The starting design was a 90-residue minibinder that laid two strands and several loops against L-rhamnose mutarotase from Staphylococcaceae.

The target sequence, possibly one domain of the protein: MNKIANVMYVKKGCYEEYKKRHDLIWPEMKEMLKNHGVSNYHIYLNEKNGELFTVLDIENQSLYSEIANHKICQEWWDYMADIMYVNSDNSPKYQLLKEVFFLE

The starting binder: EVYIYYPAPGESVEFKVKVDGKEYTAILTVNEDGTVRLKALNSKESFPVKLEDEDGRVYAFRQYADDDDNSYRKYRRIPKAGTKLRVLNQ

On the binder's strand 6, R62 made a salt bridge with target D78, lay against Q74 and hydrogen bonded to the backbone of D89, while A60 also rested on D78. On strand 5, P48 sat against the target's loop residues D89 and N90.

The binder's loops supplied the rest. D20 and S46 hydrogen bonded to target S88 and Q74, respectively, and Y64 lay across target K71 and E75, bonding to the latter. Binder D67 paired with target K71, and binder R76 with target D78, while the binder's K74 and Y75 engaged a patch formed by W26 and E28. All structures here are computed, and each outcome is a predicted shift in binding that was never measured.

The first step, K50L, was inferior to the starting design by the score. The lysine on strand 5 had only grazed target V86 and N90, yet with leucine the binder could not be placed with confidence. Even a lightly engaged residue may need its polar tip.

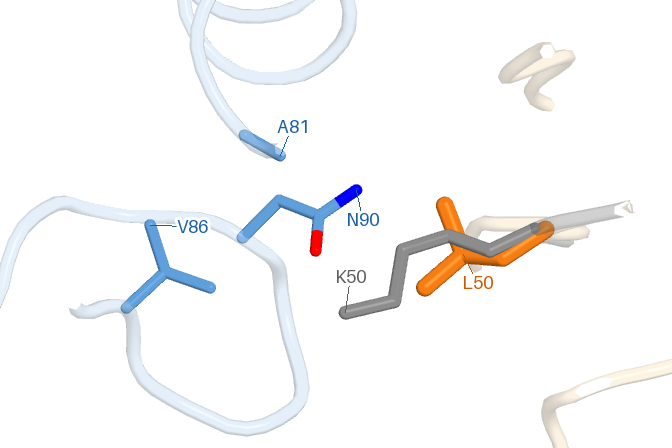
K50L near target A81, V86 and N90, overlaid on the earlier pose, with the old side chain gray, the new one orange and target residues blue. In every panel, a dashed line is a polar contact in that particular model; the text goes by what most predictions agree on, which may be fewer bonds.

R62N came next and was inferior too. Asparagine is short and neutral, so it could hardly replace an arginine that both paired with target D78 and reached the backbone of D89. No reliable pose was found.

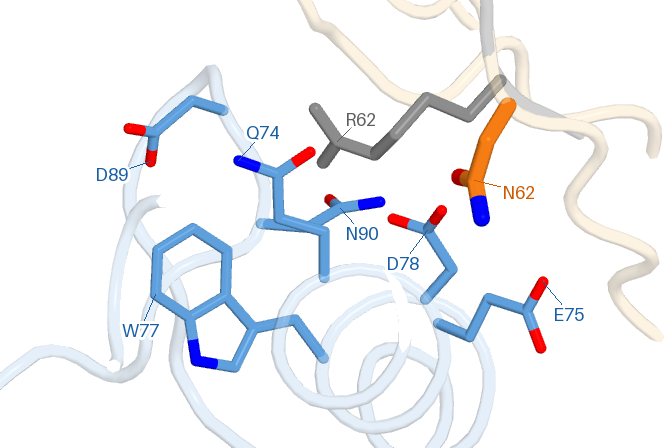
R62N overlaid on the earlier pose, with target Q74, D78 and D89.

In step three, P48A scored below the starting design. Proline's ring had rested on target D89 and N90, and the variant had no dependable placement. In this sequence, the ring's surface or its stiffening of the backbone may have helped seat the strand.

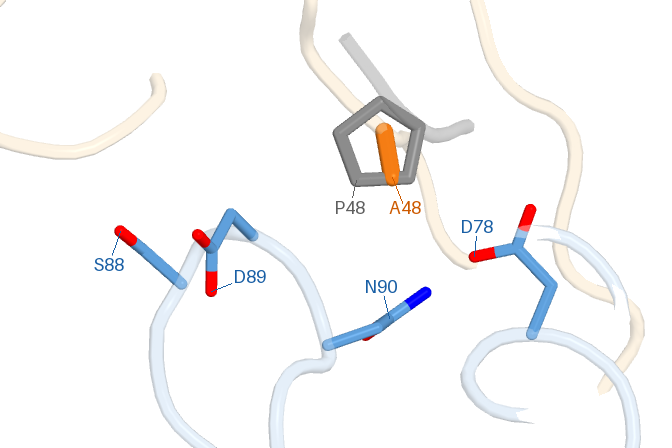
P48A beside target D78, S88, D89 and N90.

R77N+V87P was superior by the score and became the parent sequence, the design against which later steps were compared. Binder R77 had only brushed target D82, and neither new residue held a steady contact.

The interface shifted around them. Binder R76 settled on target W26 and binder Q90 bonded to the backbone of S88, while binder R73 came close to the like-charged K71. Binder Y64 let go of target E75, and binder K74 lost its salt bridge to E28. The benefit was probably indirect and cannot be assigned to either substitution alone.

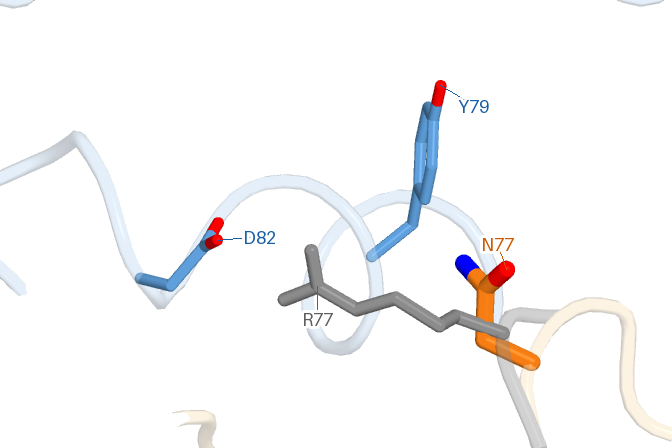
R77N with target Y79 and D82.

Step five, D20V+R73L, was far inferior to this parent sequence. Leucine removed a positive charge near target K71, which might seem helpful, but valine also removed the group that bonded to target S88. The pose became uncertain, and either change could have been responsible.

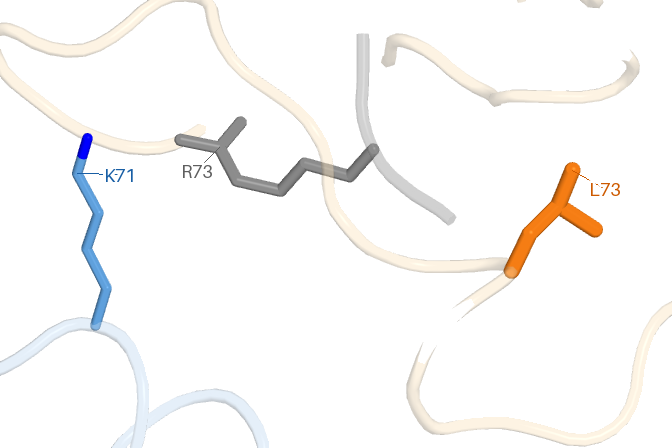
R73L overlaid on the earlier pose, near target K71.

With K50F, the score fell a long way. Lysine had been in light contact with target A81, V86 and N90, and phenylalanine left no convincing pose. Although two of those neighbors are nonpolar, a rigid ring with no hydrogen bonding group apparently suited the spot poorly.

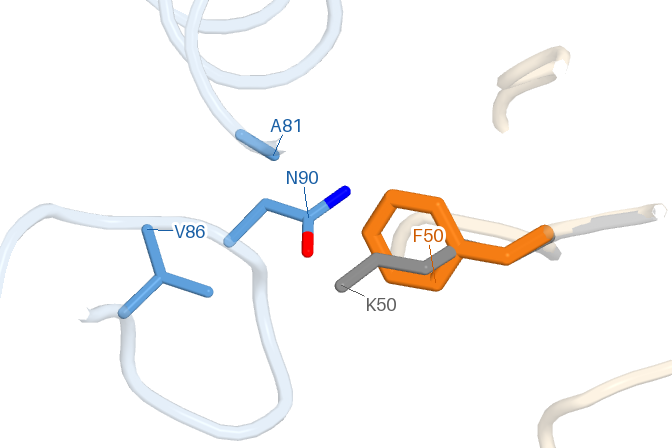
K50F overlaid on the earlier pose, with target A81, V86 and N90.

K50M+Y64L, the seventh step, also proved far inferior. Methionine kept roughly the length and flexibility of lysine without its charge, while leucine replaced the ring that lay on target K71. The binder lost its defined placement, which fits a need for polarity at position 50, although the second substitution clouds that reading.

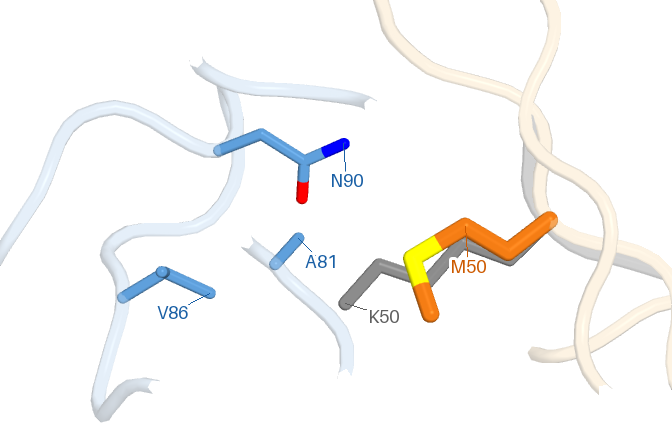
K50M overlaid on the earlier pose, next to target A81, V86 and N90.

The score put D20A+R62E far below the parent sequence. Alanine could not keep the side-chain bond to target S88, and glutamate put a negative charge where arginine had paired with target D78. No trustworthy pose emerged. Repulsion is a plausible cause, but the two effects were not separated.

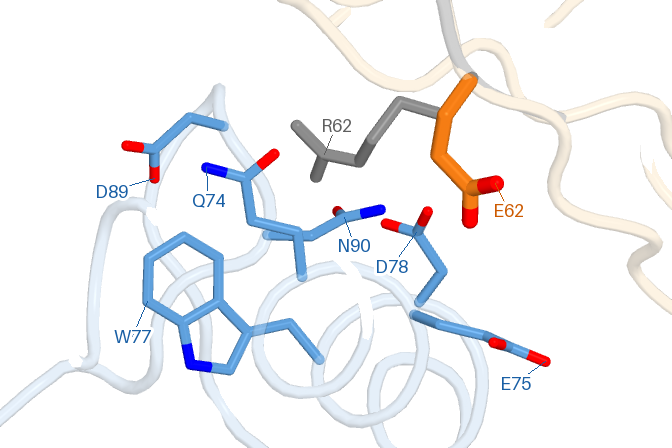
R62E overlaid on the earlier pose, facing target Q74, D78 and D89.

Step nine combined P48A+D66L and was much inferior. In the parent sequence, binder D66 formed a salt bridge with target K71, and proline still rested on D89 and N90. Altering both distant footholds left the pose unresolved, without showing which mattered more.

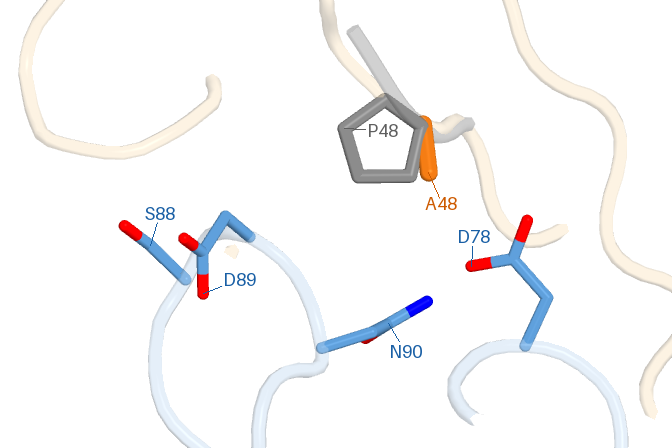
P48A overlaid on the earlier pose, near target D78, S88, D89 and N90.

For K50A+Y64E, the result was again far inferior by the score. Alanine gave up the reach toward target A81, V86 and N90. Glutamate could in principle have paired with target K71, but it replaced a broad contact surface with an acid near E75 and D78. The binder had no clear placement.

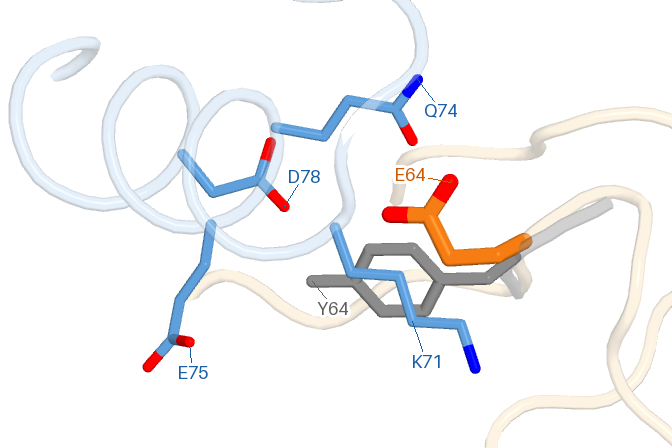
Y64E overlaid on the earlier pose, with target K71, Q74, E75 and D78.

A60L, tried alone, scored far below the parent sequence. Alanine's methyl group had sat directly on target D78, the partner of binder R62, and with leucine the pose was no longer credible. A larger nonpolar side chain probably crowded the aspartate.

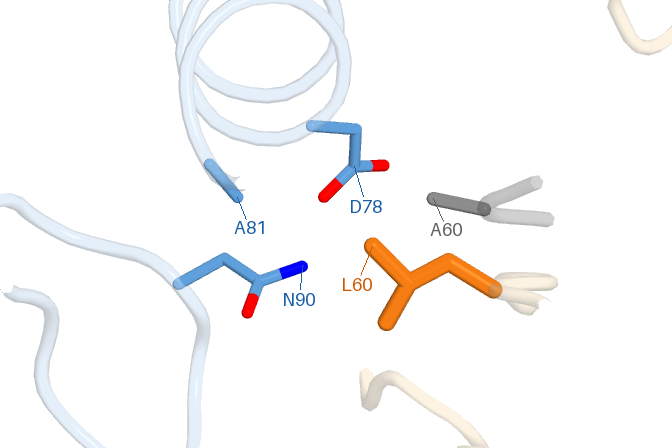
A60L beside target D78, A81 and N90.

Step twelve, K50R, was superior by the score and was carried forward. Where lysine had only skimmed the surface, arginine lay against target A81 and hydrogen bonded to its backbone. Binder R76 also gained a salt bridge with target E28. Arginine keeps the positive charge while offering more reach and more hydrogen bond donors, which likely suited the backbone carbonyl at this site.

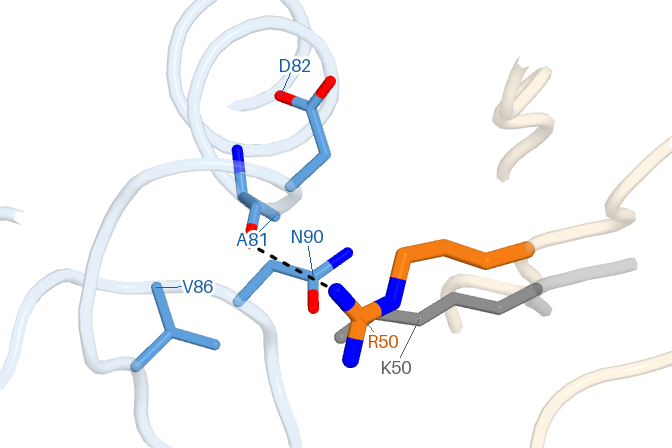
K50R with target A81, D82, V86 and N90.

D20Q followed and was inferior to the new parent sequence. Glutamine kept the hydrogen bond to target S88 and even added close contact with it, so the contacts do not explain the decline. Aspartate's charge or shorter length may have mattered.

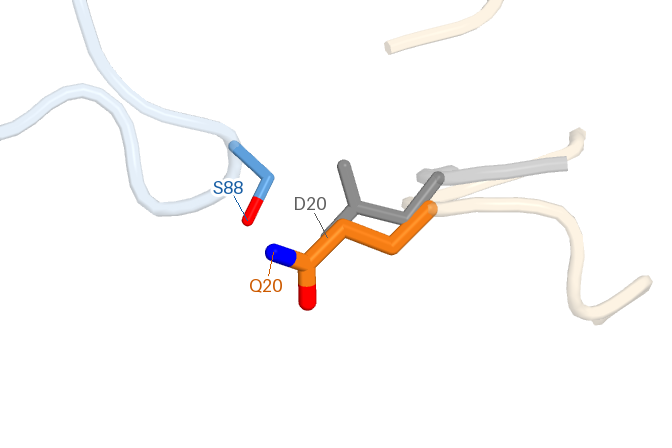
D20Q next to target S88.

At step fourteen, R50H came out inferior. Histidine bonded to target N90 in place of arginine's hold on A81. Binder V19, D20 and Q90 closed in on target S88, but D20 lost its hydrogen bond there, A60 came off target D78, and R76 lost its salt bridge to E28. A polar ring could thus support a pose, though its shorter reach seemed to seat the binder less well.

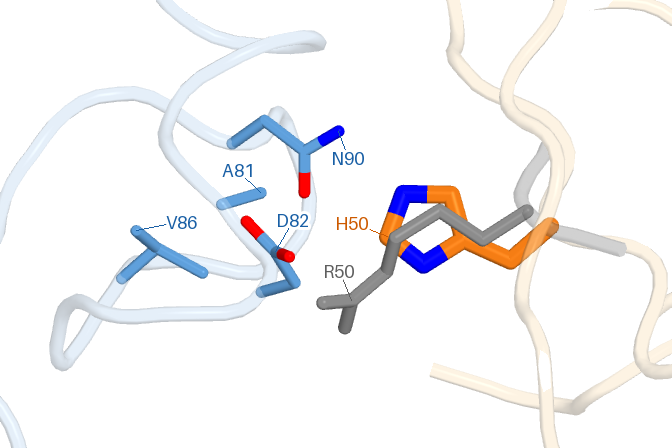
R50H among target A81, D82, V86 and N90.

Step fifteen returned to P48A, which was far superior by the score and joined the parent sequence. Alanine only lightly touched target D78, S88, D89 and N90, less contact than proline had made with the last two. Nearby, however, binder R50 gained contact with target V86 and a hydrogen bond to N90, and binder V19 reached S88. The bond from binder S46 to target Q74 was lost.

This same substitution had been inferior in the starting design, which lacked R77N, V87P and K50R. One reading is that the smaller residue let strand 5 adjust, which paid off once arginine was there to grip the target's loop. That particular pairing was not isolated, but the value of alanine clearly depended on its background.

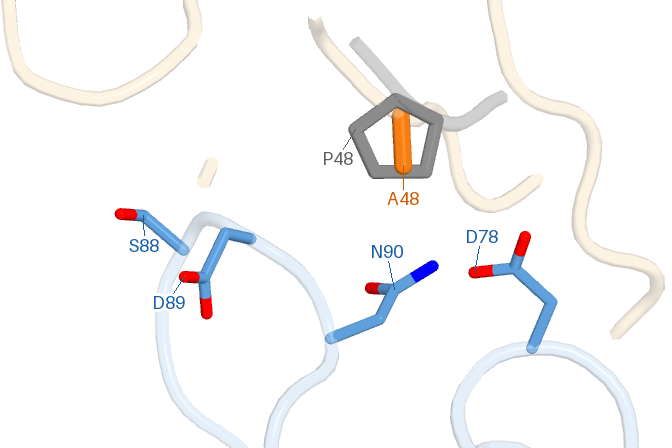
P48A with target D78, S88, D89 and N90.

V49N scored as inferior to the updated parent sequence. Both valine and asparagine made only glancing contact with target N90. Binder A48 moved onto target D89, but V19 lost contact with S88 and Y64 with Q74. Valine favors strands more than asparagine does, so the cost may have come through the shape of strand 5.

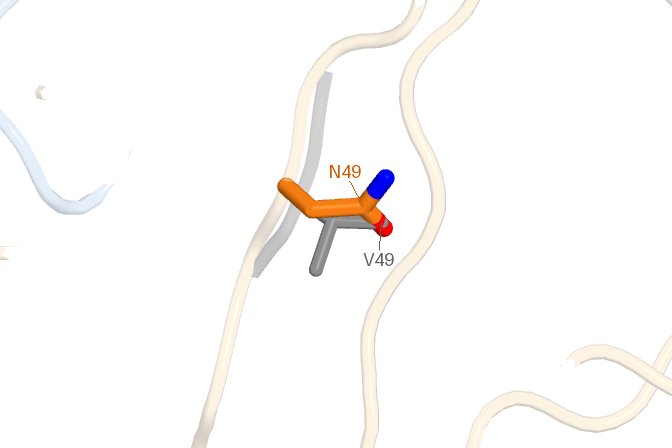
V49N, with no target residue close enough to be drawn.

In step seventeen, Y64M+Q90S was superior by the score, and both substitutions were kept. Methionine stayed on target K71 without tyrosine's contact to Q74. Serine stayed against target S88 without glutamine's bond to its backbone.

Elsewhere, binder R73 traded its proximity to target K71 for close contact and a salt bridge with E75, and A48 settled on target D89. Binder D66 lost its salt bridge with K71, and V19 left S88. Turning a likely repulsion into an attraction could explain the gain, though neither substitution can take sole credit.

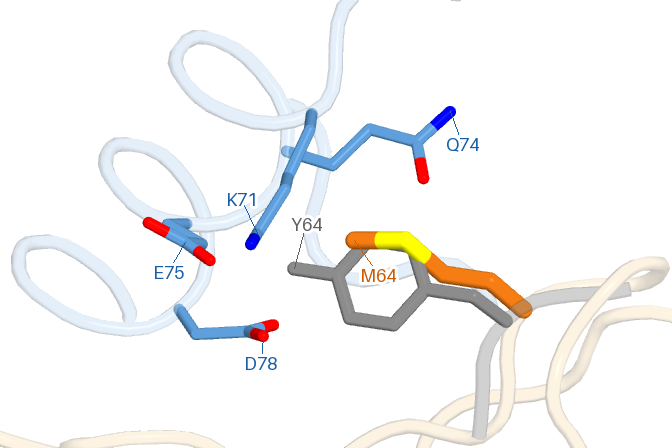
Y64M beside target K71, Q74, E75 and D78.

R50L, at step eighteen, was far inferior. Arginine had been lying against target V86 and N90 and hydrogen bonding to N90. Leucine offered nonpolar surface but no such bond, and the pose became uncertain, just as it had in the first step.

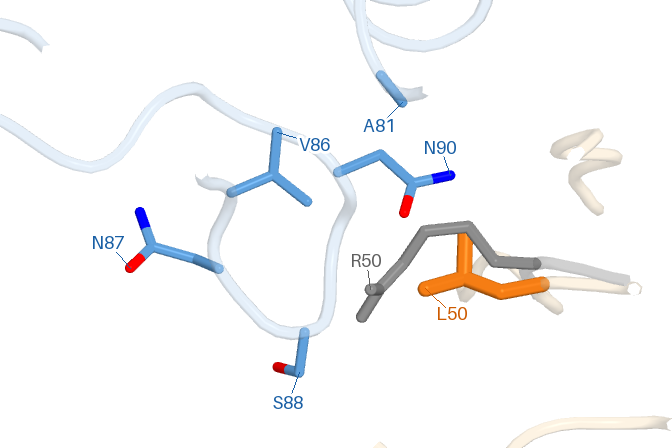
R50L overlaid on the earlier pose, near target A81, V86, S88 and N90.

The best design was therefore the one from step seventeen, carrying P48A+K50R+Y64M+R77N+V87P+Q90S. It was far superior to the start by the score, and its predicted interface was confident.

The final binder: EVYIYYPAPGESVEFKVKVDGKEYTAILTVNEDGTVRLKALNSKESFAVRLEDEDGRVYAFRQMADDDDNSYRKYRNIPKAGTKLRPLNS

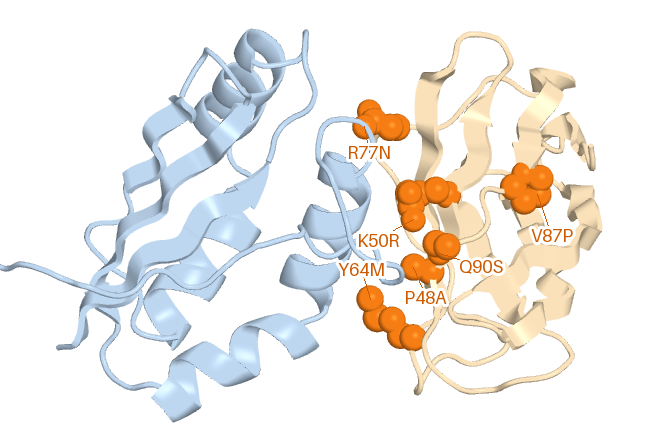
The final complex, with the target pale blue, the binder pale orange and side chains that differ from the start shown as orange spheres.

For this target, the predictions favored two arginines on the binder's strands. R62 linked the helical D78 to the backbone of loop residue D89, while R50 lay on target V86 and bonded to N90. Small residues suited the positions nearby: A60 against target D78 and, in the later background, A48 against D89 and N90. Valine was preferred to asparagine at binder position 49.

Around that center, the predictions favored aspartate at binder position 20 for bonding to target S88. The best model also had binder M64 on target K71, R73 paired with E75, V58 on D82 and S90 on S88. Binder R76 rested on target W26 and Y79, and N77 had come to bond with the backbone of Y79. These outer contacts were not tested one by one, so they are less certain guides.

The predictions disfavored nonpolar residues at position 50, a shorter neutral or acidic residue at 62, and added bulk at 60. On this largely polar, acidic surface, they favored long hydrogen bond donors with small neighbors that leave them room to reach.